# Antibody Fv variants against a Metamycoplasma Smr domain

This site on the Smr domain from Metamycoplasma sets a cluster of helical glutamates among leucines and aromatic rings. A binder has to cover nonpolar surface while leaving the neighboring carboxylates either polar partners or access to water.

Target sequence: MFNNRLDLHGKDLNKATAAVLNKLFEFENDEYENILYIICGKGTGTLLLHVEELLEESNYKYYYDDKLSGFVISK

Starting Fv, heavy chain (HC) and light chain (LC): VH: EVQLVQSGAEVKKPGESLKISCKGSGYDSNRARVGWVRQMPGKGLEWMGIISLDFGVTRYSPSFQGQVTISADKSITTAYLQWSSLKASDTAMYYCARYLGRRGLDYWGQGTLVTVSS VL: DIVMTQTPLSSPVTLGQPASISCRSSQSLLNYFGRTKLSWLQQRPGQPPRLLIYDASNRFSGVPDRFSGSGAGTDFTLKISRVEAEDVGVYYCMQSVQMPLTFGGGTKVEIK

In silico complex, binder last:
């Protein structure tokens, strides 16, 4: 069952990259969920910038959500 | 259409502070980042750093970390480059450019010439 | 940091003749999504840089078709099929596969 939330809080950049890429692959192949949430946490913003770069390259629509400290991605 | 308009040329003395601006317009979305690029007289291009307008987080080139401050005011779509104490070696042309992950630095401002001399 | 090396430093060209500029990166510019994050910029005398080519071979909006980019991995080429007077300037390659963004040293194209 596809979980439409990915929590990266506290992950290093290498683990975050792997997790995002795997989740986007799962999201692409899921028939039912049209929205994915990626939570980065408040930290220094390094993870936020990194994840935004990955999403920008992914062809998905996304926006930053301050309450989430993360991103909302749609098909 | 996307445009980036920079503040005017500056003539300063060593030790003075300075804040220059880059105002963007025509963005289809707020996913763009603004980068700052230095060009010393007669030299090539050097990436200084980048800021996301959405959440105000910056990333500096190691060469410029601690040398300048990059900031933004999202409400007026404006990025800033700031020195607390200018040196003669800061004399250069400073460009802002929009960073879009698909295109890199796709739209550039006209440049701000900063001259620092005694 | 990814080092970008351009050759030649200067390219004097007769009007109407082709020009070719080389850029080599110290590591692959291919990203996780299969795009090669190499850009070519043109800086005419007294003007800001402008984007010509992105993702190694895609022409940016408003760029004449006499400009073409090619290459993959670590070796890239910008070609101008027939140099015009307005093509005088300095050309830079730039990588955006990782931060810090890095530029080649530039190639000056001039009319001889």
């Amino acid at each position: 069952m596809f979980n439409n939330r990915l929590d990266l809080h506290g992950k290093d950049l290498n683990k975050a990259t792997a997790a995002v890429l795997n989740k986007l692959f799962e999201f692409e192949n899921d028939e039912y969920e049209n929205i994915l949430y990626i939570i980065c946490g408040k930290g220094t913003g390094t993870l936020l910038l990194h994840v935004e770069e990955l999403l920008e390259e992914s062809n998905y629509k996304y926006y930053y959500d301050d309450k989430l400290s993360g991103f909302v991605i749609s098909k | 259409e996307v445009q980036l308009v920079q503040s005017g040329a500056e003539v300063k003395k060593p030790g003075e502070s300075l804040k220059i601006s880059c105002k963007g317009s025509g963005y289809d979305s707020n996913r763009a980042r603004v980068g700052w690029v230095r060009q010393m007289p007669g030299k090539g291009l050097e990436w200084m750093g980048i800021i996301s307008l959405d959440f105000g987080v910056t990333r500096y080139s190691p060469s410029f970390q601690g040398q300048v401050t990059i900031s933004a005011d999202k409400s007026i779509t404006t990025a800033y480059l700031q020195w607390s104490s200018l040196k003669a070696s800061d004399t250069a042309m400073y460009y802002c450019a929009r960073y879009l992950g698909r295109r890199g630095l796709d739209y550039w401002g006209q440049g701000t010439l900063v001259t620092v001399s005694s | 940091d990814i080092v970008m090396t351009q050759t030649p430093l200067s390219s004097p060209v007769t009007l109407g003749q082709p020009a070719s500029i080389s850029c080599r990166s110290s590591q692959s510019l291919l990203n996780y999504f299969g795009r090669t994050k190499l850009s070519w910029l043109q800086q005419r005398p007294g003007q800001p840089p402008r984007l010509l080519i992105y993702d190694a071979s895609n022409r940016f909006s408003g760029v004449p078709d006499r400009f073409s980019g090619s290459g993959a991995g670590t070796d890239f080429t910008l070609k101008i099929s027939r140099v015009e007077a307005e093509d005088v300037g300095v050309y830079y390659c730039m990588q955006s596969v990782q931060m810090p963004l890095t530029f080649g040293g530039g190639t000056k194209v001039e009319i001889k």

All structures and outcomes here come from computation, and none from experiment. Numbering is sequential along each chain. Each variant is made from the running best, initially the starting Fv, and compared with it. Mutations are carried forward only where stated.

1. Computationally, the binder carrying LC Y32F+F33Q binds less well than the running best. In CDR-L1, LC Tyr32 rests on target Thr17 and Leu21, while LC Phe33 covers target Leu21, Leu54, Glu57 and Ser58. The variant cannot be placed reliably on the target, so its contacts are unknown. A polar glutamine is plausibly a poor substitute for a ring against leucines, but the two mutations are not separated here.

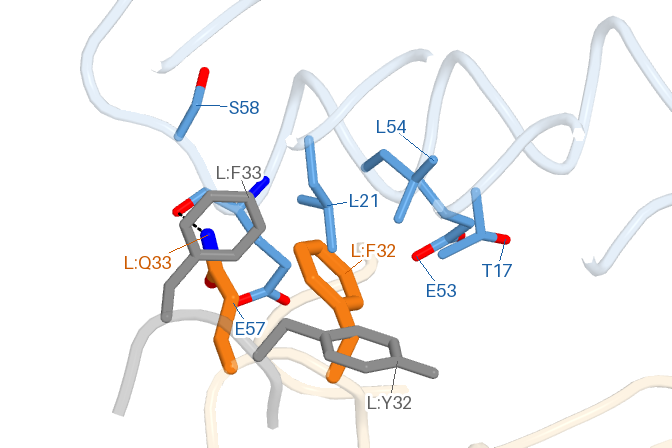
LC Y32F+F33Q, with old side chains in gray, new ones in orange, and target Thr17, Leu21, Leu54, Glu57 and Ser58 among the residues in blue. Only one of the repeated predictions is pictured each time, with dashes for its possible hydrogen bonds; the text follows the consensus of the predictions, so the two can differ.

2. LC R35Q produces essentially unaltered predicted binding. LC Arg35, in CDR-L1, lies against target Glu57, forms a salt bridge with it and hydrogen bonds to its backbone. Glutamine keeps only the backbone bond, and the same glutamate also loses its hydrogen bond with LC Asn31 and its salt bridge with LC Lys37. These interactions seem to add little net benefit, perhaps because water competes well for them.

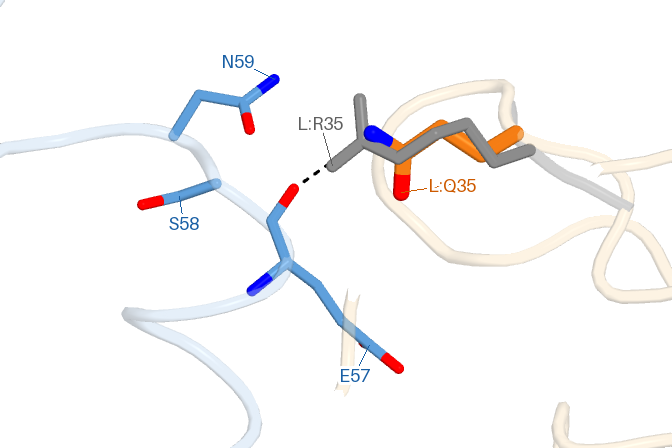
LC R35Q beside target Glu57, Ser58 and Asn59.

3. The LC F33R mutation seems to hurt predicted binding. It removes the ring lying on target Leu21 and Leu54, and no dependable model of the new complex emerges. Although target Glu57 is nearby, a positive charge apparently cannot replace the nonpolar cover that phenylalanine gives this patch.

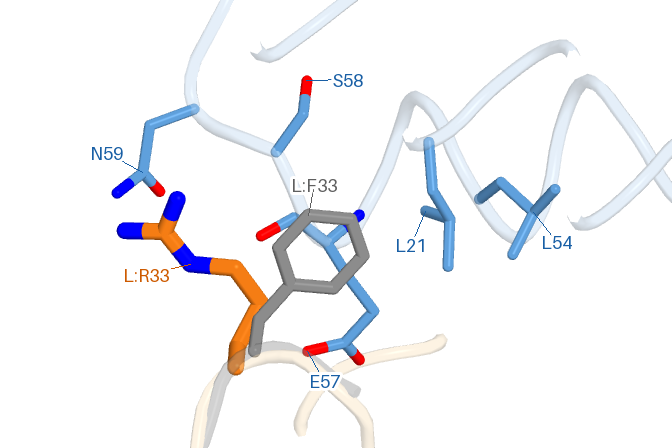
LC F33R near target Leu21, Leu54, Glu57 and Ser58.

4. What the HC G101A variant does to modelled binding is improve it, and it becomes the running best. HC Gly101, in CDR-H3, only grazes target Glu53, Glu56 and Glu57. Alanine settles against these residues, and its backbone hydrogen bonds to target Glu56, although HC Phe55 loses contact with target Leu49. The methyl group probably fills a small gap and may also steady the loop, since alanine allows fewer backbone conformations than glycine.

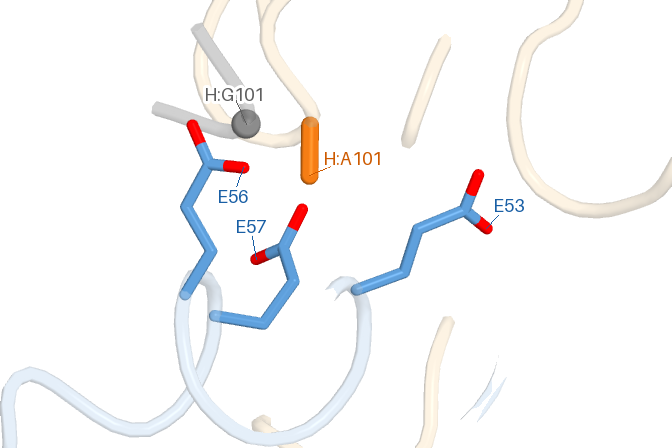
HC G101A facing target Glu53, Glu56 and Glu57.

5. HC L100T is predicted to leave binding about as it is. HC Leu100, in CDR-H3, makes only glancing contact with target Glu56, and threonine does the same. HC Arg33 picks up contact with target Leu49, to no evident benefit. With so little of either side chain at the interface, there is probably little to gain or lose.

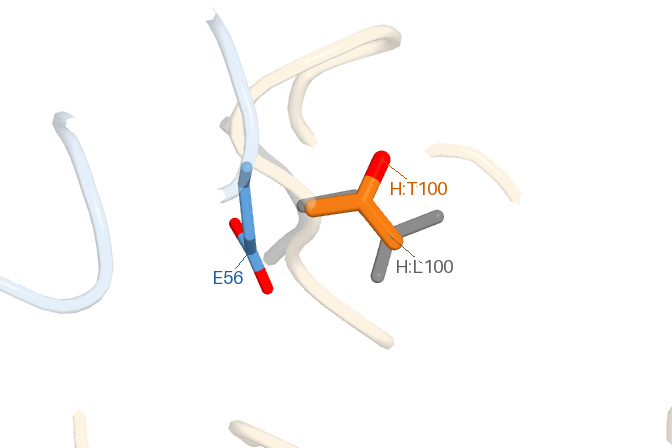
HC L100T next to target Glu56.

6. The expected effect of HC R31L on affinity is negligible. HC Arg31, in CDR-H1, leans on target Tyr62 and hydrogen bonds to its backbone. Leucine keeps the packing but cannot make the bond, which suggests that neither that bond nor the positive charge matters much at this strand.

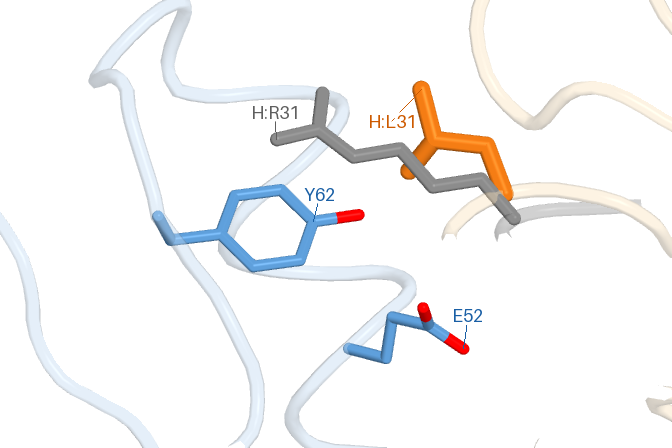
HC R31L with target Glu52 and Tyr62.

7. Computationally, the binder carrying HC F55Y+L100Y binds far better than the running best, and both mutations are carried forward. HC Phe55, in CDR-H2, sits among target Leu48, Glu52, Tyr64 and Phe71. Tyrosine keeps the nonpolar partners, reaches target Leu49, and hydrogen bonds to target Glu52 and the backbone of target Leu48. HC Tyr100 lies against target Glu56, which leucine hardly reached. Elsewhere, HC Asn30 engages target Tyr62 and HC Asp54 meets target Tyr64. A ring with a polar tip seems well suited to the mixed pocket around HC position 55, but this variant alone cannot divide the credit.

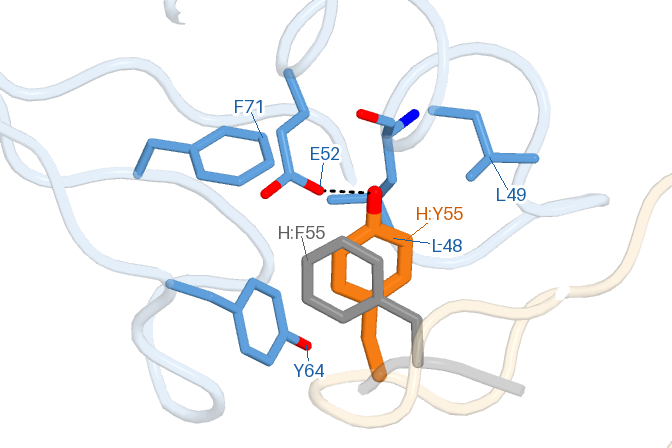
HC F55Y among target Leu48, Leu49, Glu52, Tyr64 and Phe71.

8. HC A101R produces much weaker predicted binding. HC Ala101 fits closely against target Glu53, Glu56 and Glu57, and with arginine there is no trustworthy bound arrangement to inspect. The charges are complementary, so the likelier trouble is size: a space that suits a methyl group may have no room for a long side chain.

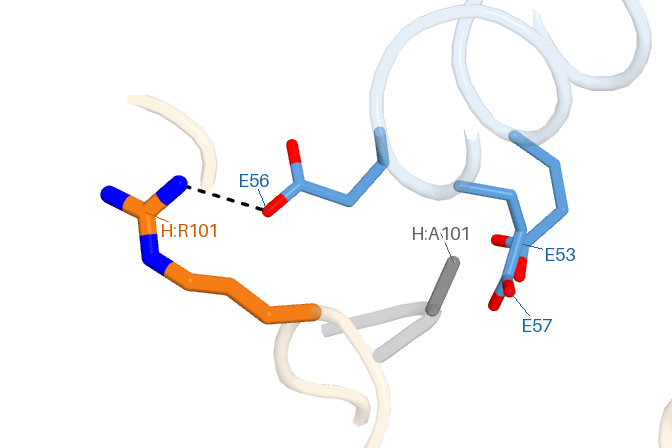
HC A101R facing target Glu53, Glu56 and Glu57.

9. The HC Y100T mutation seems to do almost nothing to computed binding. Threonine gives up most of the tyrosine's contact with target Glu56. HC Asn30 also lets go of target Tyr62, whose backbone bonds to HC Arg31 instead. Since threonine performs like both leucine and tyrosine at this position, the large gain in variant 7 most likely comes from HC F55Y.

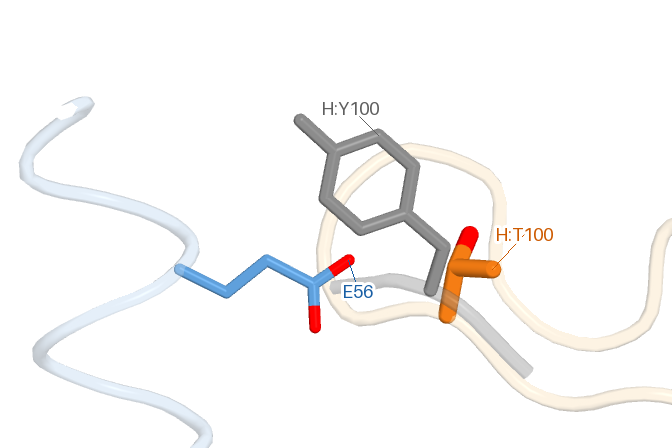
HC Y100T next to target Glu56.

10. Relative to the running best, the HC Y55A+V57H variant sharply reduces predicted binding. Of the pocket contacts made by HC Tyr55, alanine retains only target Tyr64, and the hydrogen bonds disappear. Also in CDR-H2, HC His57 keeps valine's contacts with target Gly45 and Leu49 and adds target Leu48. HC Arg33 loses its salt bridge to target Glu52. The emptied pocket is a likely cause, though the bulkier histidine may contribute.

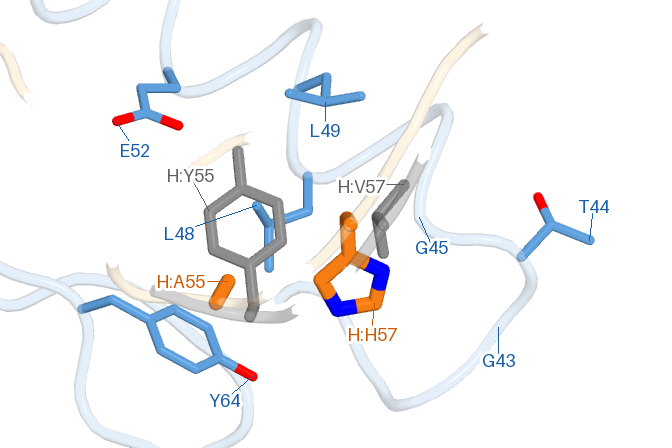
HC Y55A+V57H with target Gly45, Leu48, Leu49, Glu52 and Tyr64.

11. What HC Y55H does to modelled binding is weaken it. Histidine still hydrogen bonds to target Glu52 and touches target Leu49 and Tyr64, but it loses target Phe71 and Leu48, including the backbone bond. The salt bridge from HC Arg33 to target Glu52 also goes. The smaller, more polar ring appears too short to span the pocket as tyrosine does.

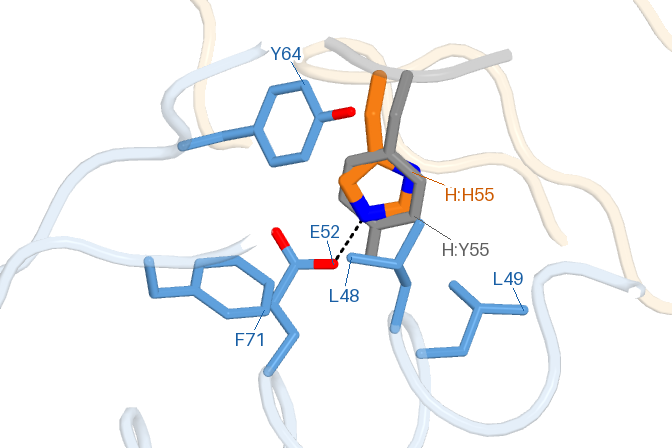
HC Y55H among target Leu48, Leu49, Glu52, Tyr64 and Phe71.

12. The expected effect of HC A101N on affinity is strongly detrimental. Asparagine keeps alanine's backbone bond to target Glu56 and adds hydrogen bonds to target Glu53 and Glu57. However, it no longer packs against target Glu53, HC Asn30 leaves target Tyr62, and HC Arg33 loses its salt bridge to target Glu52. As with arginine, extra bulk here may disturb the wider fit, at a cost that local hydrogen bonds do not repay.

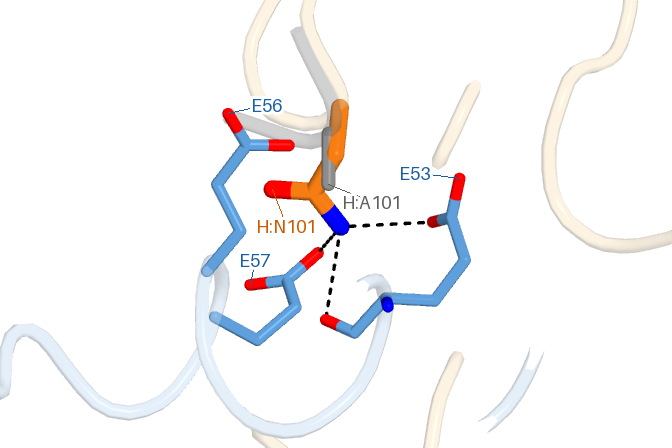
HC A101N facing target Glu53, Glu56 and Glu57.

13. Computationally, the binder carrying HC V57A compares favorably with the running best and replaces it. Alanine touches target Gly45 and Leu49 just as valine does, so the local contacts do not explain the gain. Farther away, HC Arg102 trades packing on target Glu56 for hydrogen bonds to the backbone of target Glu56 and Glu57, and HC Arg31 takes over from HC Asn30 against target Tyr62. The smaller side chain may let the Fv seat a little differently.

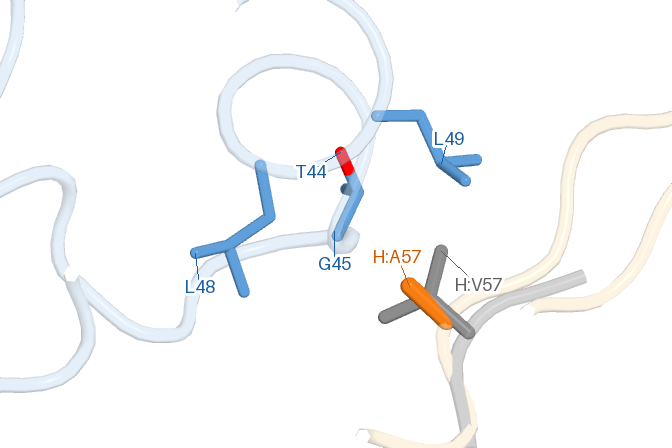
HC V57A beside target Thr44, Gly45, Leu48 and Leu49.

14. HC A57N + LC F33N produces weaker predicted binding. HC Asn57 stays on target Leu49 and exchanges packing on target Gly45 for a bond to its backbone. LC Asn33 hydrogen bonds to target Glu57 but abandons the ring's contacts, including target Leu21 and Leu54, while LC Tyr32 shifts from target Thr17 toward Leu54. Lost nonpolar cover would agree with variants 1 and 3, although either mutation could be responsible.

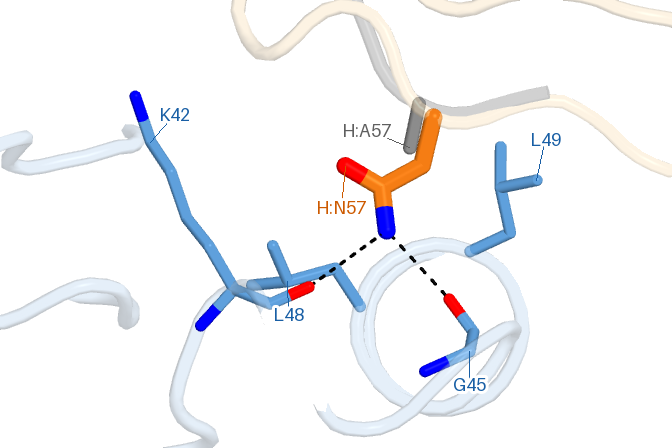
HC A57N beside target Lys42, Gly45, Leu48 and Leu49.

15. The HC Y55I mutation seems to harm computed binding. Isoleucine contacts target Leu48, Glu52, Tyr64 and Phe71, but lacks tyrosine's hydrogen bonds and its contact with target Leu49. A new bond from HC Ser52 to target Glu52 does not make up the difference. Taken with the histidine variant, this suggests that the pocket rewards nonpolar bulk and a well-placed polar group together.

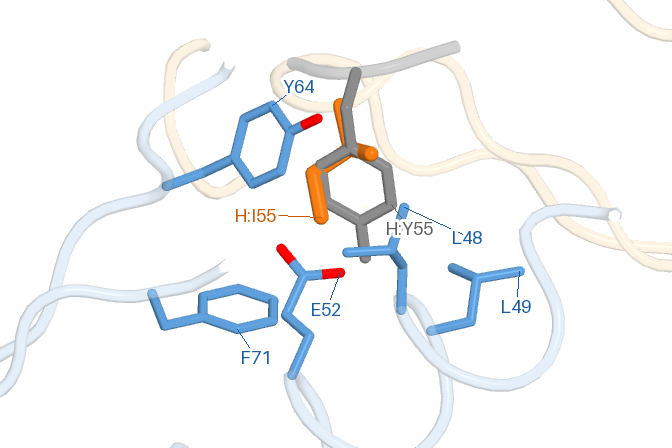
HC Y55I among target Leu48, Leu49, Glu52, Tyr64 and Phe71.

16. Relative to the running best, the HC D54G+Y100T variant does essentially nothing to predicted binding. HC Asp54, in CDR-H2, rests on target Tyr64, and HC Tyr100 on target Glu56; their replacements only skim these partners. HC Tyr55 gains packing on target Glu52, while HC Arg102 loses contacts with target Glu57 and Ser58. Both mutated side chains look dispensable, unless opposing effects cancel.

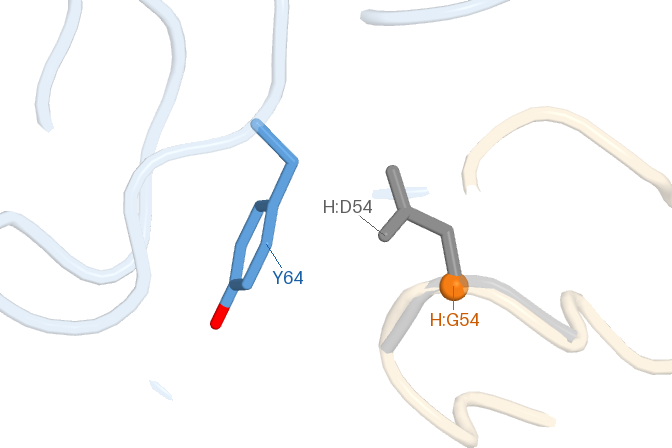
HC D54G next to target Tyr64.

17. HC Y99H leaves modelled binding about where it is. In CDR-H3, HC Tyr99 lies against target Glu53 and hydrogen bonds to it, and histidine does both as well. The same substitution that sheds contacts at HC position 55 preserves them here, which probably explains why it is tolerated.

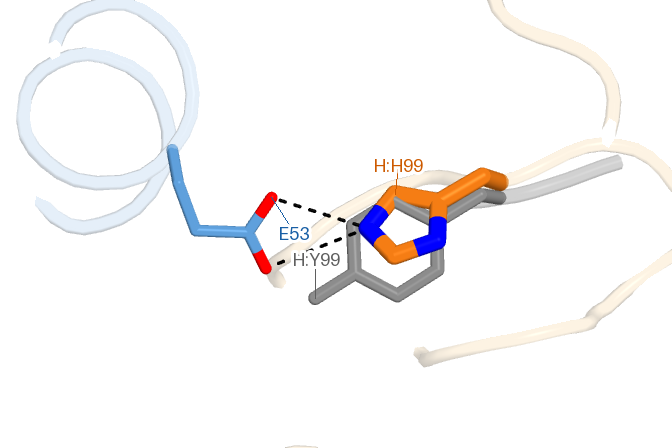
HC Y99H next to target Glu53.

The best design overall is variant 13, which carries HC F55Y+V57A+L100Y+G101A with an unchanged LC. It is predicted to bind far better than the starting Fv, and its interface is modelled with confidence.

Final sequence: VH: EVQLVQSGAEVKKPGESLKISCKGSGYDSNRARVGWVRQMPGKGLEWMGIISLDYGATRYSPSFQGQVTISADKSITTAYLQWSSLKASDTAMYYCARYYARRGLDYWGQGTLVTVSS VL: DIVMTQTPLSSPVTLGQPASISCRSSQSLLNYFGRTKLSWLQQRPGQPPRLLIYDASNRFSGVPDRFSGSGAGTDFTLKISRVEAEDVGVYYCMQSVQMPLTFGGGTKVEIK

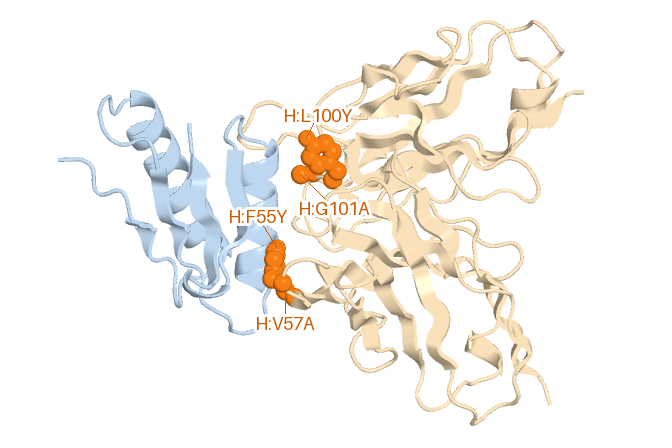
The whole final complex, with the target in pale blue, the binder in pale orange and the side chains that differ from the start as orange spheres.

## What this target wants from a binder

The predictions favor an aromatic anchor on each of the target's nonpolar patches. At HC position 55, tyrosine does best, packing among target Leu48, Leu49, Tyr64 and Phe71 while bonding to target Glu52 and the Leu48 backbone. Histidine and isoleucine each do only part of that job. At LC position 33, phenylalanine is favored over target Leu21 and Leu54. Every variant with a polar or charged replacement there fares worse, though only arginine is tested alone.

Where the chains approach closely, the predictions favor small side chains. Alanine at HC position 101 outperforms glycine against the glutamate-rich helix, and alanine at HC position 57 outperforms valine beside target Gly45 and Leu49.

In the final model, HC Arg33, HC Tyr99, HC Arg102 and the polar residues of CDR-L1 supply partners for the acidic helix. The salt bridge from HC Arg33 to target Glu52 disappears in several weaker variants and may be worth preserving, although it is never tested directly. HC positions 31, 54, 99 and 100 and LC position 35 tolerate the substitutions tried. The changes to avoid, by these predictions, are removing either aromatic anchor and placing a larger residue at HC position 101, even one that offers the glutamates a complementary charge or more hydrogen bonds.